Client: How does this minibinder sit on its target, a DUF3368 domain-containing protein from Hydrogenothermaceae?

Target: MRKVVSNTTPILSFIKLNRIDILEKIYERILIPEAVFGEIQEGKNKYYIDISKEPWIEILKVENRKILEQLEKELDKGEAEAIALSLELPADLLLIDEKLGRRIAEEKGIKISGTIGILIKAKKQGIIKEVKPFIYELIEKGNYYEESFIKLILQHTGEM

Starting binder: NNDEDIEKIIELFKKFSLKEKIEATDEFYDYFFGYSDDDDDDDEEDKKRLLKKMKKDIKKEAA

Predicted starting complex, target first:
């Protein structure tokens, strides 16, 4: 079974969509560090659910504190723990949306994806029919995407 | 087929304003360099080639 680690933002996006099932269907099991679990469970946004009840989400502790301390110099705690956990396991894939975190993960040889990549994968697997309605729902719910970027994605998925 | 899809993406991209091209490439850069969910499912070389074409088009227009 693949080791898939996720940061906070991709999980929150699928909570916003009320389609967290998509993550389970694609990845079967997702690993999150304690900081990411804490960020999701703070309940500060409108779209809270209790992910501790999802048996396919496993919460893991980061053991390598030295690497974590180095990452925390540039990244927030959730991102730092997600990358540190990905190095420690090692992870086959890290789900992360933030630009700086993505670049640091890639520099360290971690394969990554994010919310848009997950939606594209879901369409390829037949889990969803189209990516377009999900992108616009995320925009309605506070995510930001440049219109030109959306056009390229939809051209790529054949939804123009 | 991937080559046909890439050409359609480039045709659309060339119609954007310079500002739109820069914004789209910046976001698309994160998608292409960070997406490798399945090695057989995506042609990494074709994705890198697409990004290189996009950056080359921007550079030519800005000159």
């Amino acid at each position: 079974m693949r080791k898939v680690v996720s940061n906070t933002t991709p999980i929150l996006s699928f909570i916003k969509l009320n389609r967290i099932d998509i993550l389970e269907k694609i990845y079967e099991r997702i690993l999150i560090p304690e900081a990411v679990f804490g960020e999701i469970q703070e309940g500060k946004n409108k779209y809270y659910i209790d992910i501790s009840k999802e048996p396919w989400i496993e919460i893991l502790k980061v053991e390598n504190r030295k690497i974590l301390e180095q990452l925390e110099k540039e990244l927030d705690k959730g991102e730092a723990e997600a990358i540190a956990l990905s190095l420690e396991l090692p992870a086959d894939l890290l789900l992360i949306d933030e630009k700086l975190g993505r670049r640091i993960a890639e520099e360290k040889g971690i394969k990554i994806s994010g919310t848009i990549g997950i939606l594209i994968k879901a369409k390829k697997q037949g889990i969803i029919k189209e990516v377009k309605p999900f992108i616009y729902e995320l925009i309605e719910k506070g995510n930001y995407y440049e219109e030109s970027f959306i056009k390229l994605i939809l051209q790529h998925t054949g939804e123009m | 087929n991937n080559d046909e899809d890439i050409e359609k993406i480039i045709e659309l991209f060339k119609k954007f304003s310079l500002k739109e091209k820069i914004e789209a490439t910046d976001e698309f850069y994160d998608y292409f360099f960070g997406y490798s969910d399945d090695d057989d499912d995506d042609d990494e070389e074709d994705k890198k080639r697409l990004l290189k074409k996009m950056k080359k088009d921007i550079k030519k227009e800005a000159a």

Consultant: All structures and outcomes here come from computation, not from measured affinities. The binder's first helix lies against target Lys151, Leu152, Gln155 and His156, with Phe16 following in a loop. Its second helix crosses target Glu146, Ser148 and Phe149, and the next loop reaches target Arg2, Lys111 and Lys121. This design is the first template, the running best against which each variant is compared.

Client: Take leucine in place of Asp5, which has no steady contact, and isoleucine in place of loop residue Phe33, which grazes target Glu106. Does binding survive intact?

Consultant: Yes, predicted binding is about level, and the template stays. Leu5 packs against target His156 and Ile33 still grazes Glu106, while binder Asp37 stops packing against target Lys121. The gain and loss may cancel.

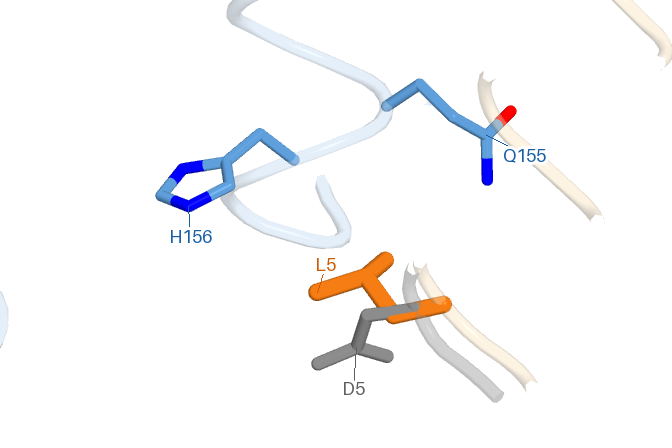
Leucine in place of binder Asp5 near target Gln155 and His156, with the old side chain gray, the new orange and the target blue. Only one of the repeated predictions is pictured each time, with dashes for its possible hydrogen bonds; the text counts only contacts that most of the models share.

Client: Next, glutamine in place of Glu27, glutamate in place of Tyr29 and tyrosine in place of Glu44. Only Glu27 has steady contacts, with target Phe149 and the like-charged Glu146. True or false: these would boost affinity.

Consultant: False; predicted affinity goes down. No reliable pose emerges, so contacts cannot single out a cause.

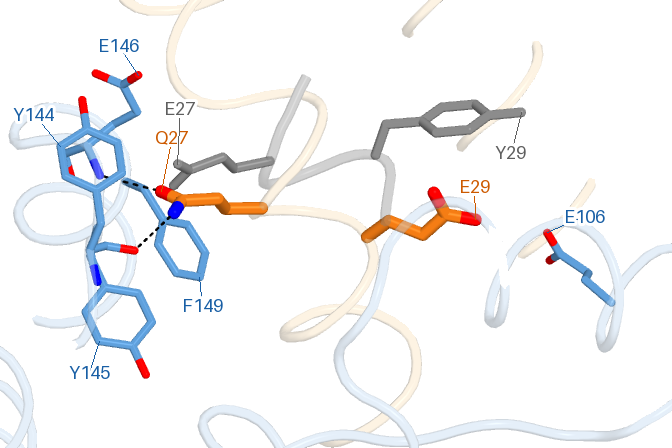
Glutamine and glutamate in place of binder Glu27 and Tyr29, with target Glu106, Glu146 and Phe149.

Client: Does methionine in place of that same Glu27, with glutamate in place of the contact-free Asp42, make a better binder?

Consultant: No, a worse one by prediction. Met27 keeps target Phe149 but loses Glu146, and Glu42 finds no partner. Removing the repulsion is apparently not enough.

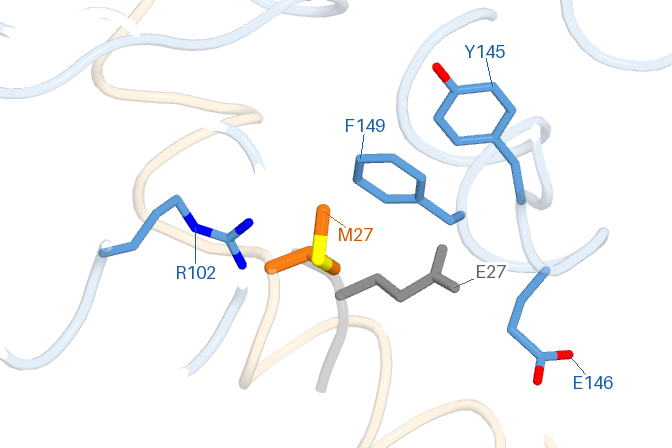
Methionine in place of binder Glu27, with target Tyr145, Glu146 and Phe149.

Client: What is the expected outcome of glutamine in place of Glu27, isoleucine in place of Phe33 and glutamate in place of Asp43, a third-helix residue with no steady contact?

Consultant: Improved binding is predicted, and this becomes the template. Gln27 packs against target Tyr145, Glu146 and Phe149 and hydrogen-bonds to Glu146's backbone. Ile33 makes a backbone hydrogen bond to target Arg102, and Glu43 brushes target Lys124. A neutral amide plausibly replaces repulsion with bonding, though the three mutations share the credit.

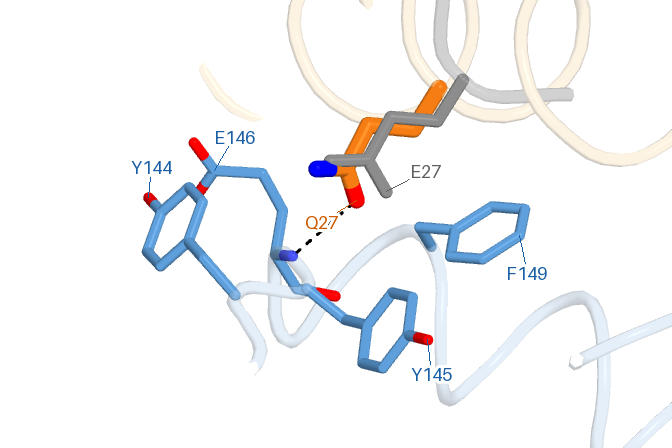
Glutamine in place of binder Glu27, with target Tyr144, Tyr145, Glu146 and Phe149.

Client: Should tryptophan in place of Gln27 and glutamine in place of Ile33, the two hydrogen-bonding residues just described, go into affinity maturation?

Consultant: No; they seem to undermine predicted binding. Trp27 keeps the packing, but both hydrogen bonds go, and binder Tyr31 and Phe32 lose target Tyr145 and Ile120, respectively. The bulky ring may displace its neighbors.

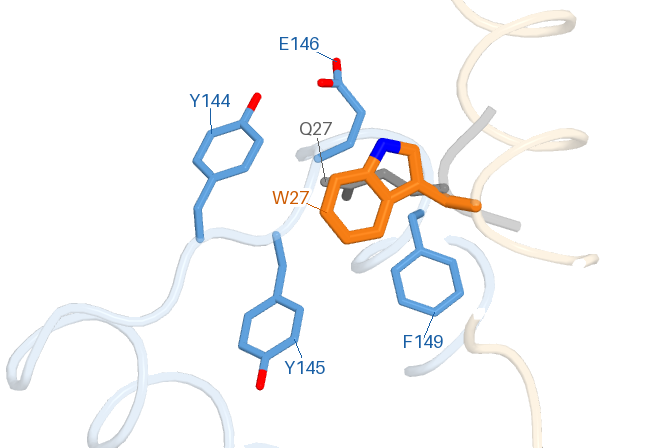
Tryptophan in place of binder Gln27, with target Tyr145, Glu146 and Phe149.

Client: Tyr31 packs against target Tyr145 and Phe149, and Asp37 salt-bridges target Lys121. True or false: lysine in place of Tyr31 and glycine in place of Asp37 would cost binding.

Consultant: False; it is predicted to gain binding, and both enter the template. Lys31 keeps both aromatic partners, probably through its long hydrocarbon stem. Gly37 gives up the salt bridge and only skims target Arg2, so contacts leave the gain unexplained.

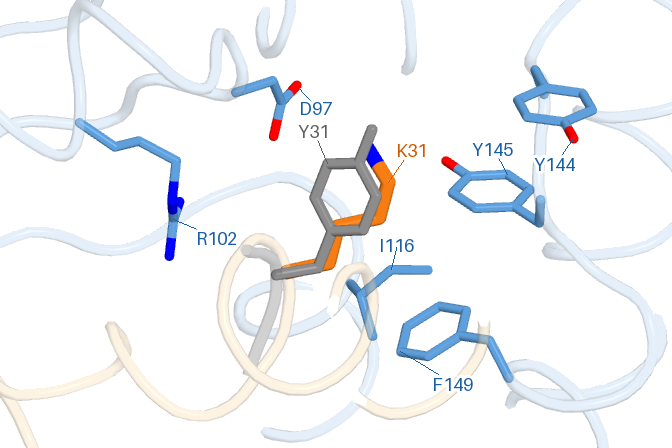
Lysine in place of binder Tyr31, with target Asp97, Tyr145 and Phe149.

Client: Ala24 rests on target Ser148, and Glu43 now salt-bridges target Lys124. Does binding survive glycine in place of Ala24 and aspartate in place of Glu43?

Consultant: No, it is predicted to weaken sharply, with no dependable pose. Glycine may loosen the second helix, and the shorter aspartate may miss the lysine.

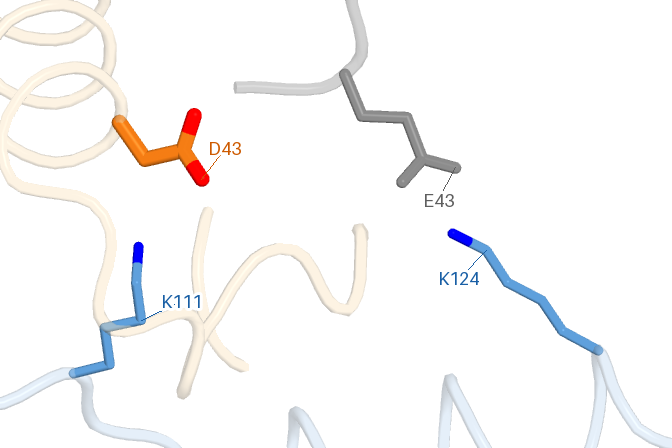
Aspartate in place of binder Glu43, overlaid on the template's pose, with target Lys111 and Lys124.

Client: True or false: arginine in place of Lys8, which lies against target Gln155, and leucine in place of the salt-bridging Glu43 would boost affinity.

Consultant: False; computed affinity falls. Arg8 keeps Gln155, while Leu43 just brushes target Lys124 and His156. The lost charge pair is a likely cause, although binder Asp26 gains one with target Lys99.

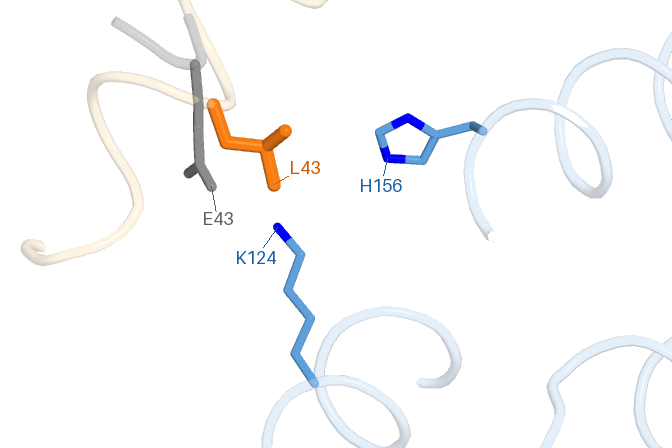
Leucine in place of binder Glu43, with target Lys124 and His156.

Client: Does leucine in place of Gln27, which bonds to target Glu146's backbone, with glutamate in place of the contact-free Ser36, make a better binder?

Consultant: No, a much worse one in the model. Glu36 gains a salt bridge to target Lys124 and a hydrogen bond to target His156. But Leu27 loses the backbone bond and target Tyr145, and binder Glu20 stops packing against target Ser148. These losses presumably outweigh the gains.

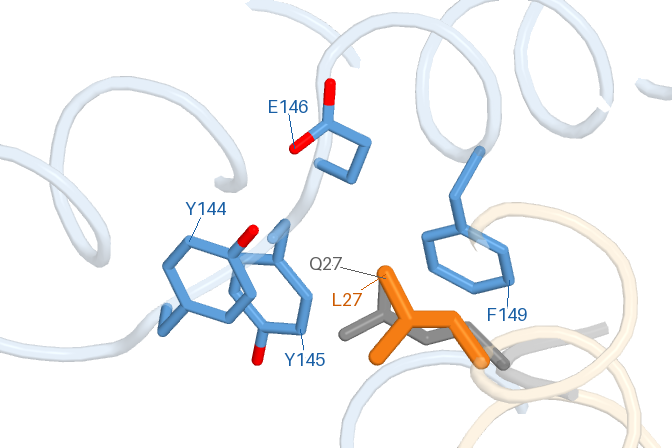
Leucine in place of binder Gln27, with target Tyr145, Glu146 and Phe149.

Client: What is expected from leucine in place of Asp5, glycine in place of Ala24 and lysine in place of Glu45? Only Ala24 steadily touches the target, at Ser148.

Consultant: Greatly diminished binding is expected, with no trustworthy pose. Gly24 is a recurring suspect, but it is not isolated.

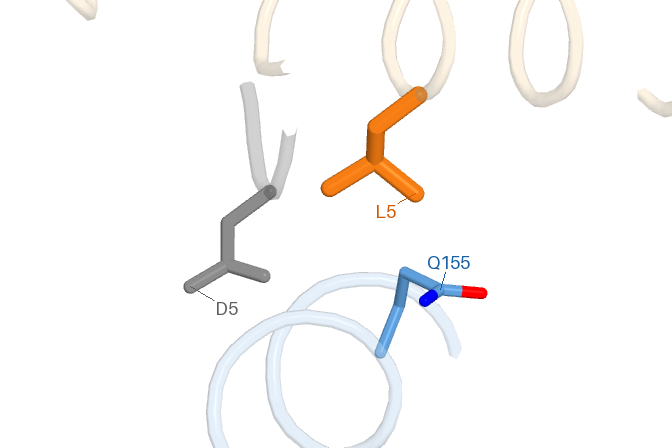
Leucine in place of binder Asp5, overlaid on the template's pose, with target Gln155.

Client: Lys31 lies against target Tyr145 and Phe149, and Gly37 skims target Arg2. Should arginine in place of Lys31 and proline in place of Gly37 go into maturation?

Consultant: No; predicted binding suffers. Arg31 keeps both partners and Pro37 packs against target Arg2 and Leu93, so contacts don't explain it. Proline may restrict the loop.

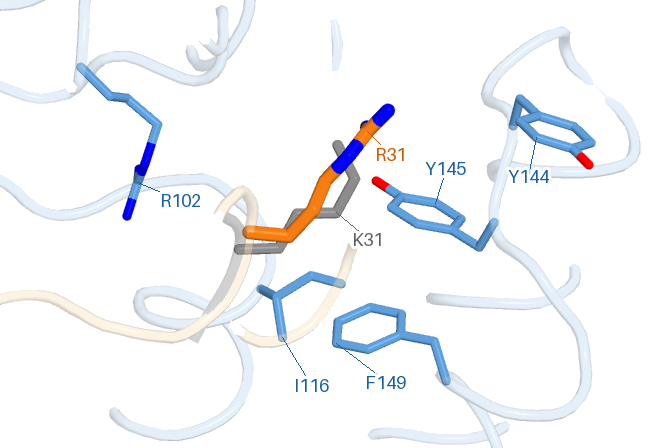
Arginine in place of binder Lys31, with target Arg102, Tyr145 and Phe149.

Client: Phe16 covers target Ser148, Lys151 and Leu152, while Gly34 grazes target Arg102 and Ile112. True or false: aspartate in place of Phe16 and lysine in place of Gly34 would cost binding.

Consultant: True, the predicted loss is large, and the pose becomes uncertain. A short acid probably cannot replace a ring against leucine, though Lys34 may contribute.

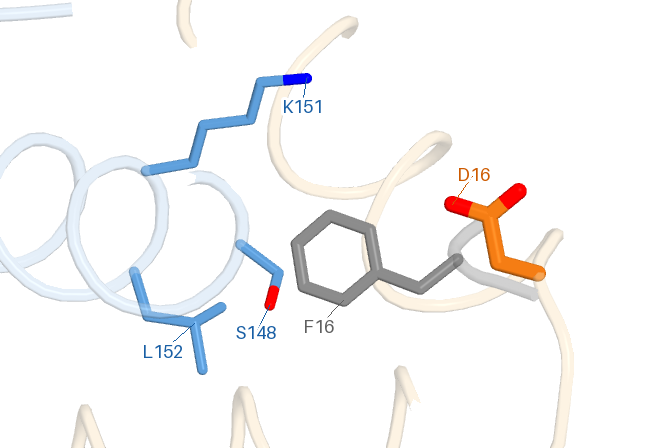
Aspartate in place of binder Phe16, overlaid on the template's pose, with target Ser148, Lys151 and Leu152.

Client: Does binding survive leucine in place of Asp5 and lysine in place of Glu11, first-helix residues without steady contacts?

Consultant: Yes, and it is predicted to improve, giving a new template. Leu5 packs against target His156, and Lys11 has no steady partner. Elsewhere, binder Phe32 gains target Ile116, and binder Asp39 salt-bridges target Lys121. Leucine may extend the hydrophobic contact, but its earlier variants show no gain, so context or Lys11 may matter.

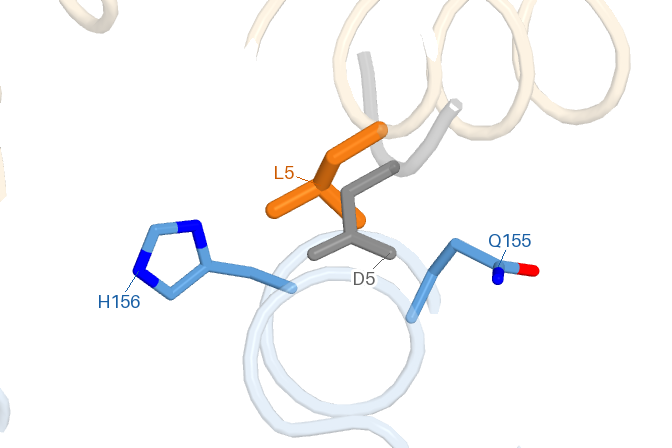
Leucine in place of binder Asp5, with target Gln155 and His156.

Client: Ala24 now touches target Ser148 and Leu152; Lys47 and Lys52 have no steady partners. True or false: glycine in place of Ala24, glutamine in place of Lys47 and glutamate in place of Lys52 would boost affinity.

Consultant: False; predicted affinity drops steeply, and no pose is convincing. Only the glycine removes a direct contact, making it the likeliest cause.

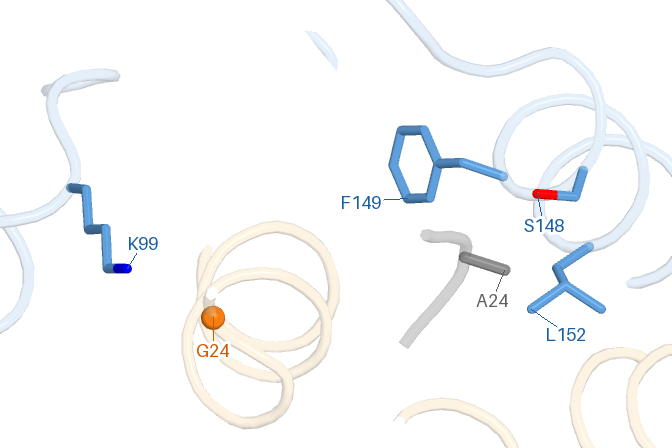
Glycine in place of binder Ala24, overlaid on the template's pose, with target Ser148, Phe149 and Leu152.

Client: Do alanine in place of Lys8, alanine in place of Thr25 and glutamine in place of Lys47 make a better binder? Only Lys8 has a steady partner, target Gln155.

Consultant: No, a far worse one by prediction. Ala8 hardly reaches Gln155, and the other two stay out of contact. Binder Glu20 and Phe32 lose packing against target Ser148 and Ile116, respectively, suggesting a wider shift.

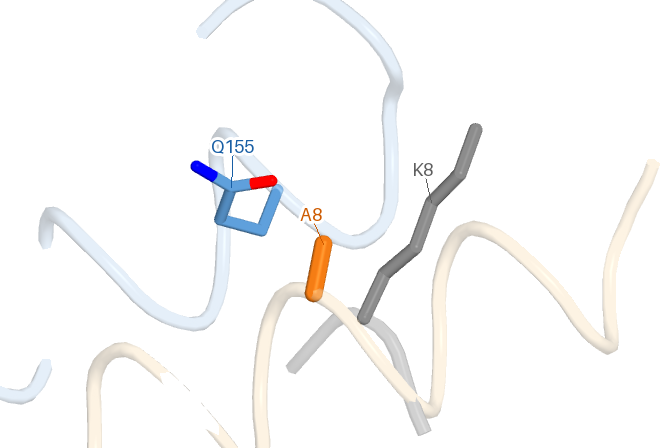
Alanine in place of binder Lys8, with target Gln155.

Client: What is expected from tyrosine in place of Phe16, arginine in place of Phe28 and glutamine in place of Tyr35? Phe16 covers target Ser148, Lys151 and Leu152, Phe28 meets target Phe149, and Tyr35 touches target Lys111 and pairs backbones with target Ile112.

Consultant: Predicted binding is much weaker, without a settled pose. Three packing residues become more polar at once; charge beside Phe149 may be especially costly.

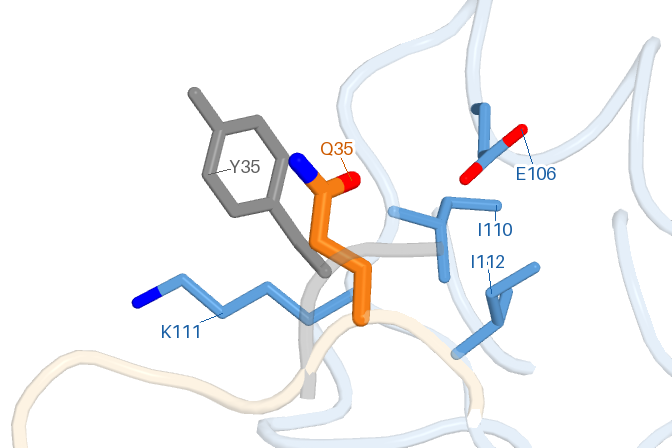
Glutamine in place of binder Tyr35, with target Lys111 and Ile112.

Client: Should glycine in place of Ala24, which touches target Ser148 and Leu152, and lysine in place of the contact-free Glu45 go into maturation?

Consultant: No; they seem to undermine predicted binding severely. The pose is unreliable, and losing alanine's methyl group is again a plausible cause.

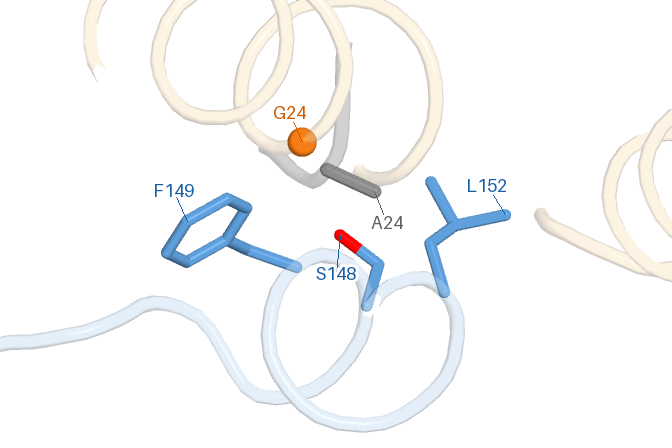
Glycine in place of binder Ala24, with target Ser148, Phe149 and Leu152.

Client: True or false: glycine in place of that same Ala24, with alanine in place of the contact-free Lys59, would cost binding.

Consultant: True, much of the computed binding is lost. Gly24 only grazes target Ser148 and Phe149, and Ala59 has no partner. Binder Phe28 gains target Leu152 and Ile153, but Gln27 loses a hydrogen bond to target Tyr144's backbone, and Glu20 and Phe32 lose packing. The second helix seems to shift.

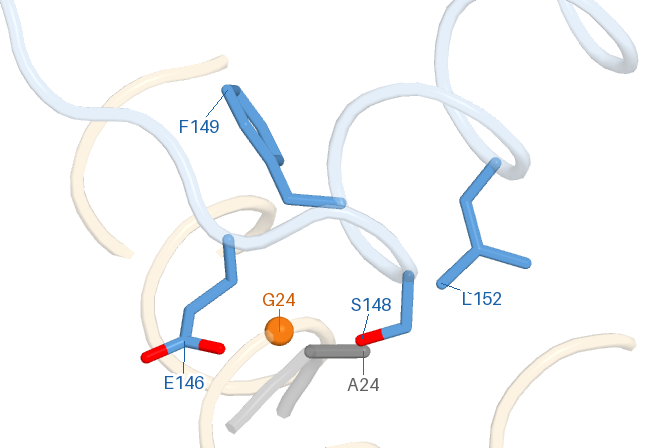
Glycine in place of binder Ala24, with target Glu146, Ser148, Phe149 and Leu152.

Client: Does binding survive alanine in place of Lys8 and glycine in place of Ala24, which touch target Gln155 and the Ser148–Leu152 patch, respectively?

Consultant: No, it is predicted to weaken greatly, with no credible pose. Trimming both probably loosens the packing of two helices.

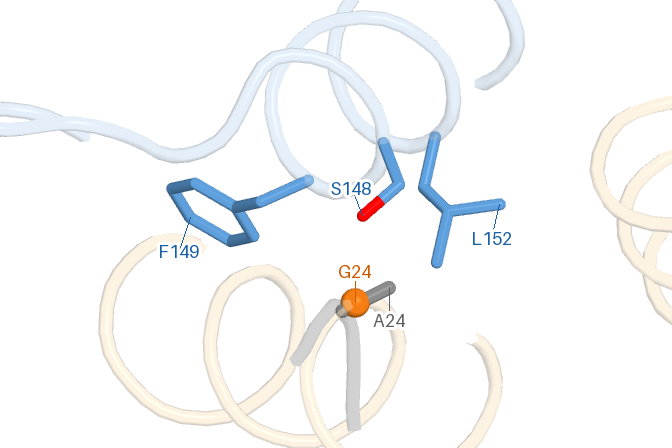
Glycine in place of binder Ala24, overlaid on the template's pose, with target Ser148, Phe149 and Leu152.

Client: Which design is best overall?

Consultant: The template carrying Leu5, Lys11, Gln27, Lys31, Ile33, Gly37 and Glu43. Its modelled interface is confident, and its predicted binding is far better than the starting design's.

Final binder: NNDELIEKIIKLFKKFSLKEKIEATDQFYDKFIGYSGDDDDDEEEDKKRLLKKMKKDIKKEAA

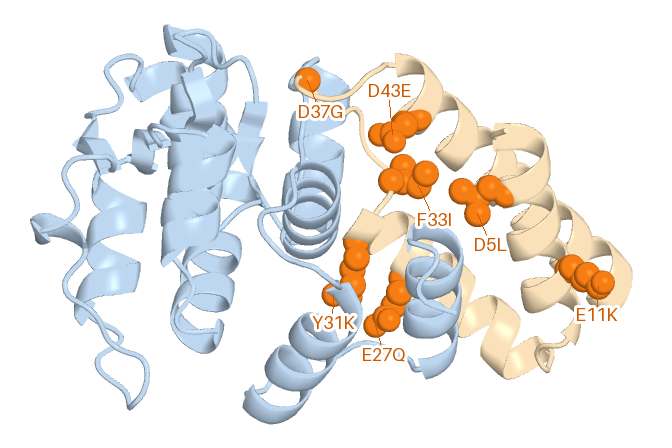
The whole final complex, target pale blue and binder pale orange, with side chains that differ from the start as orange spheres.

Client: What does this target want from a binder?

Consultant: The predictions favor hydrophobic cover for target Phe149, Leu152, Ile153 and His156, supplied by binder Leu5, Ile9, Leu12, Phe13, Phe16, Phe28 and Phe32. They favor alanine at binder position 24 against target Ser148 and Leu152, and a neutral amide at 27 that bonds to the backbone of target Tyr144 and Glu146. Binder Lys8 and Lys31 offer long chains for packing, while acids at 30, 38, 39 and 43 meet target Lys99, Arg2, Lys121 and Lys124, respectively.

Since mutations come in groups, individual blame remains an inference. The predictions most consistently disfavor glycine at binder position 24. They also argue against hydrophobic replacements at 27, alanine at 8, charges at 16 or 28, proline at 37 and losing the glutamate at 43.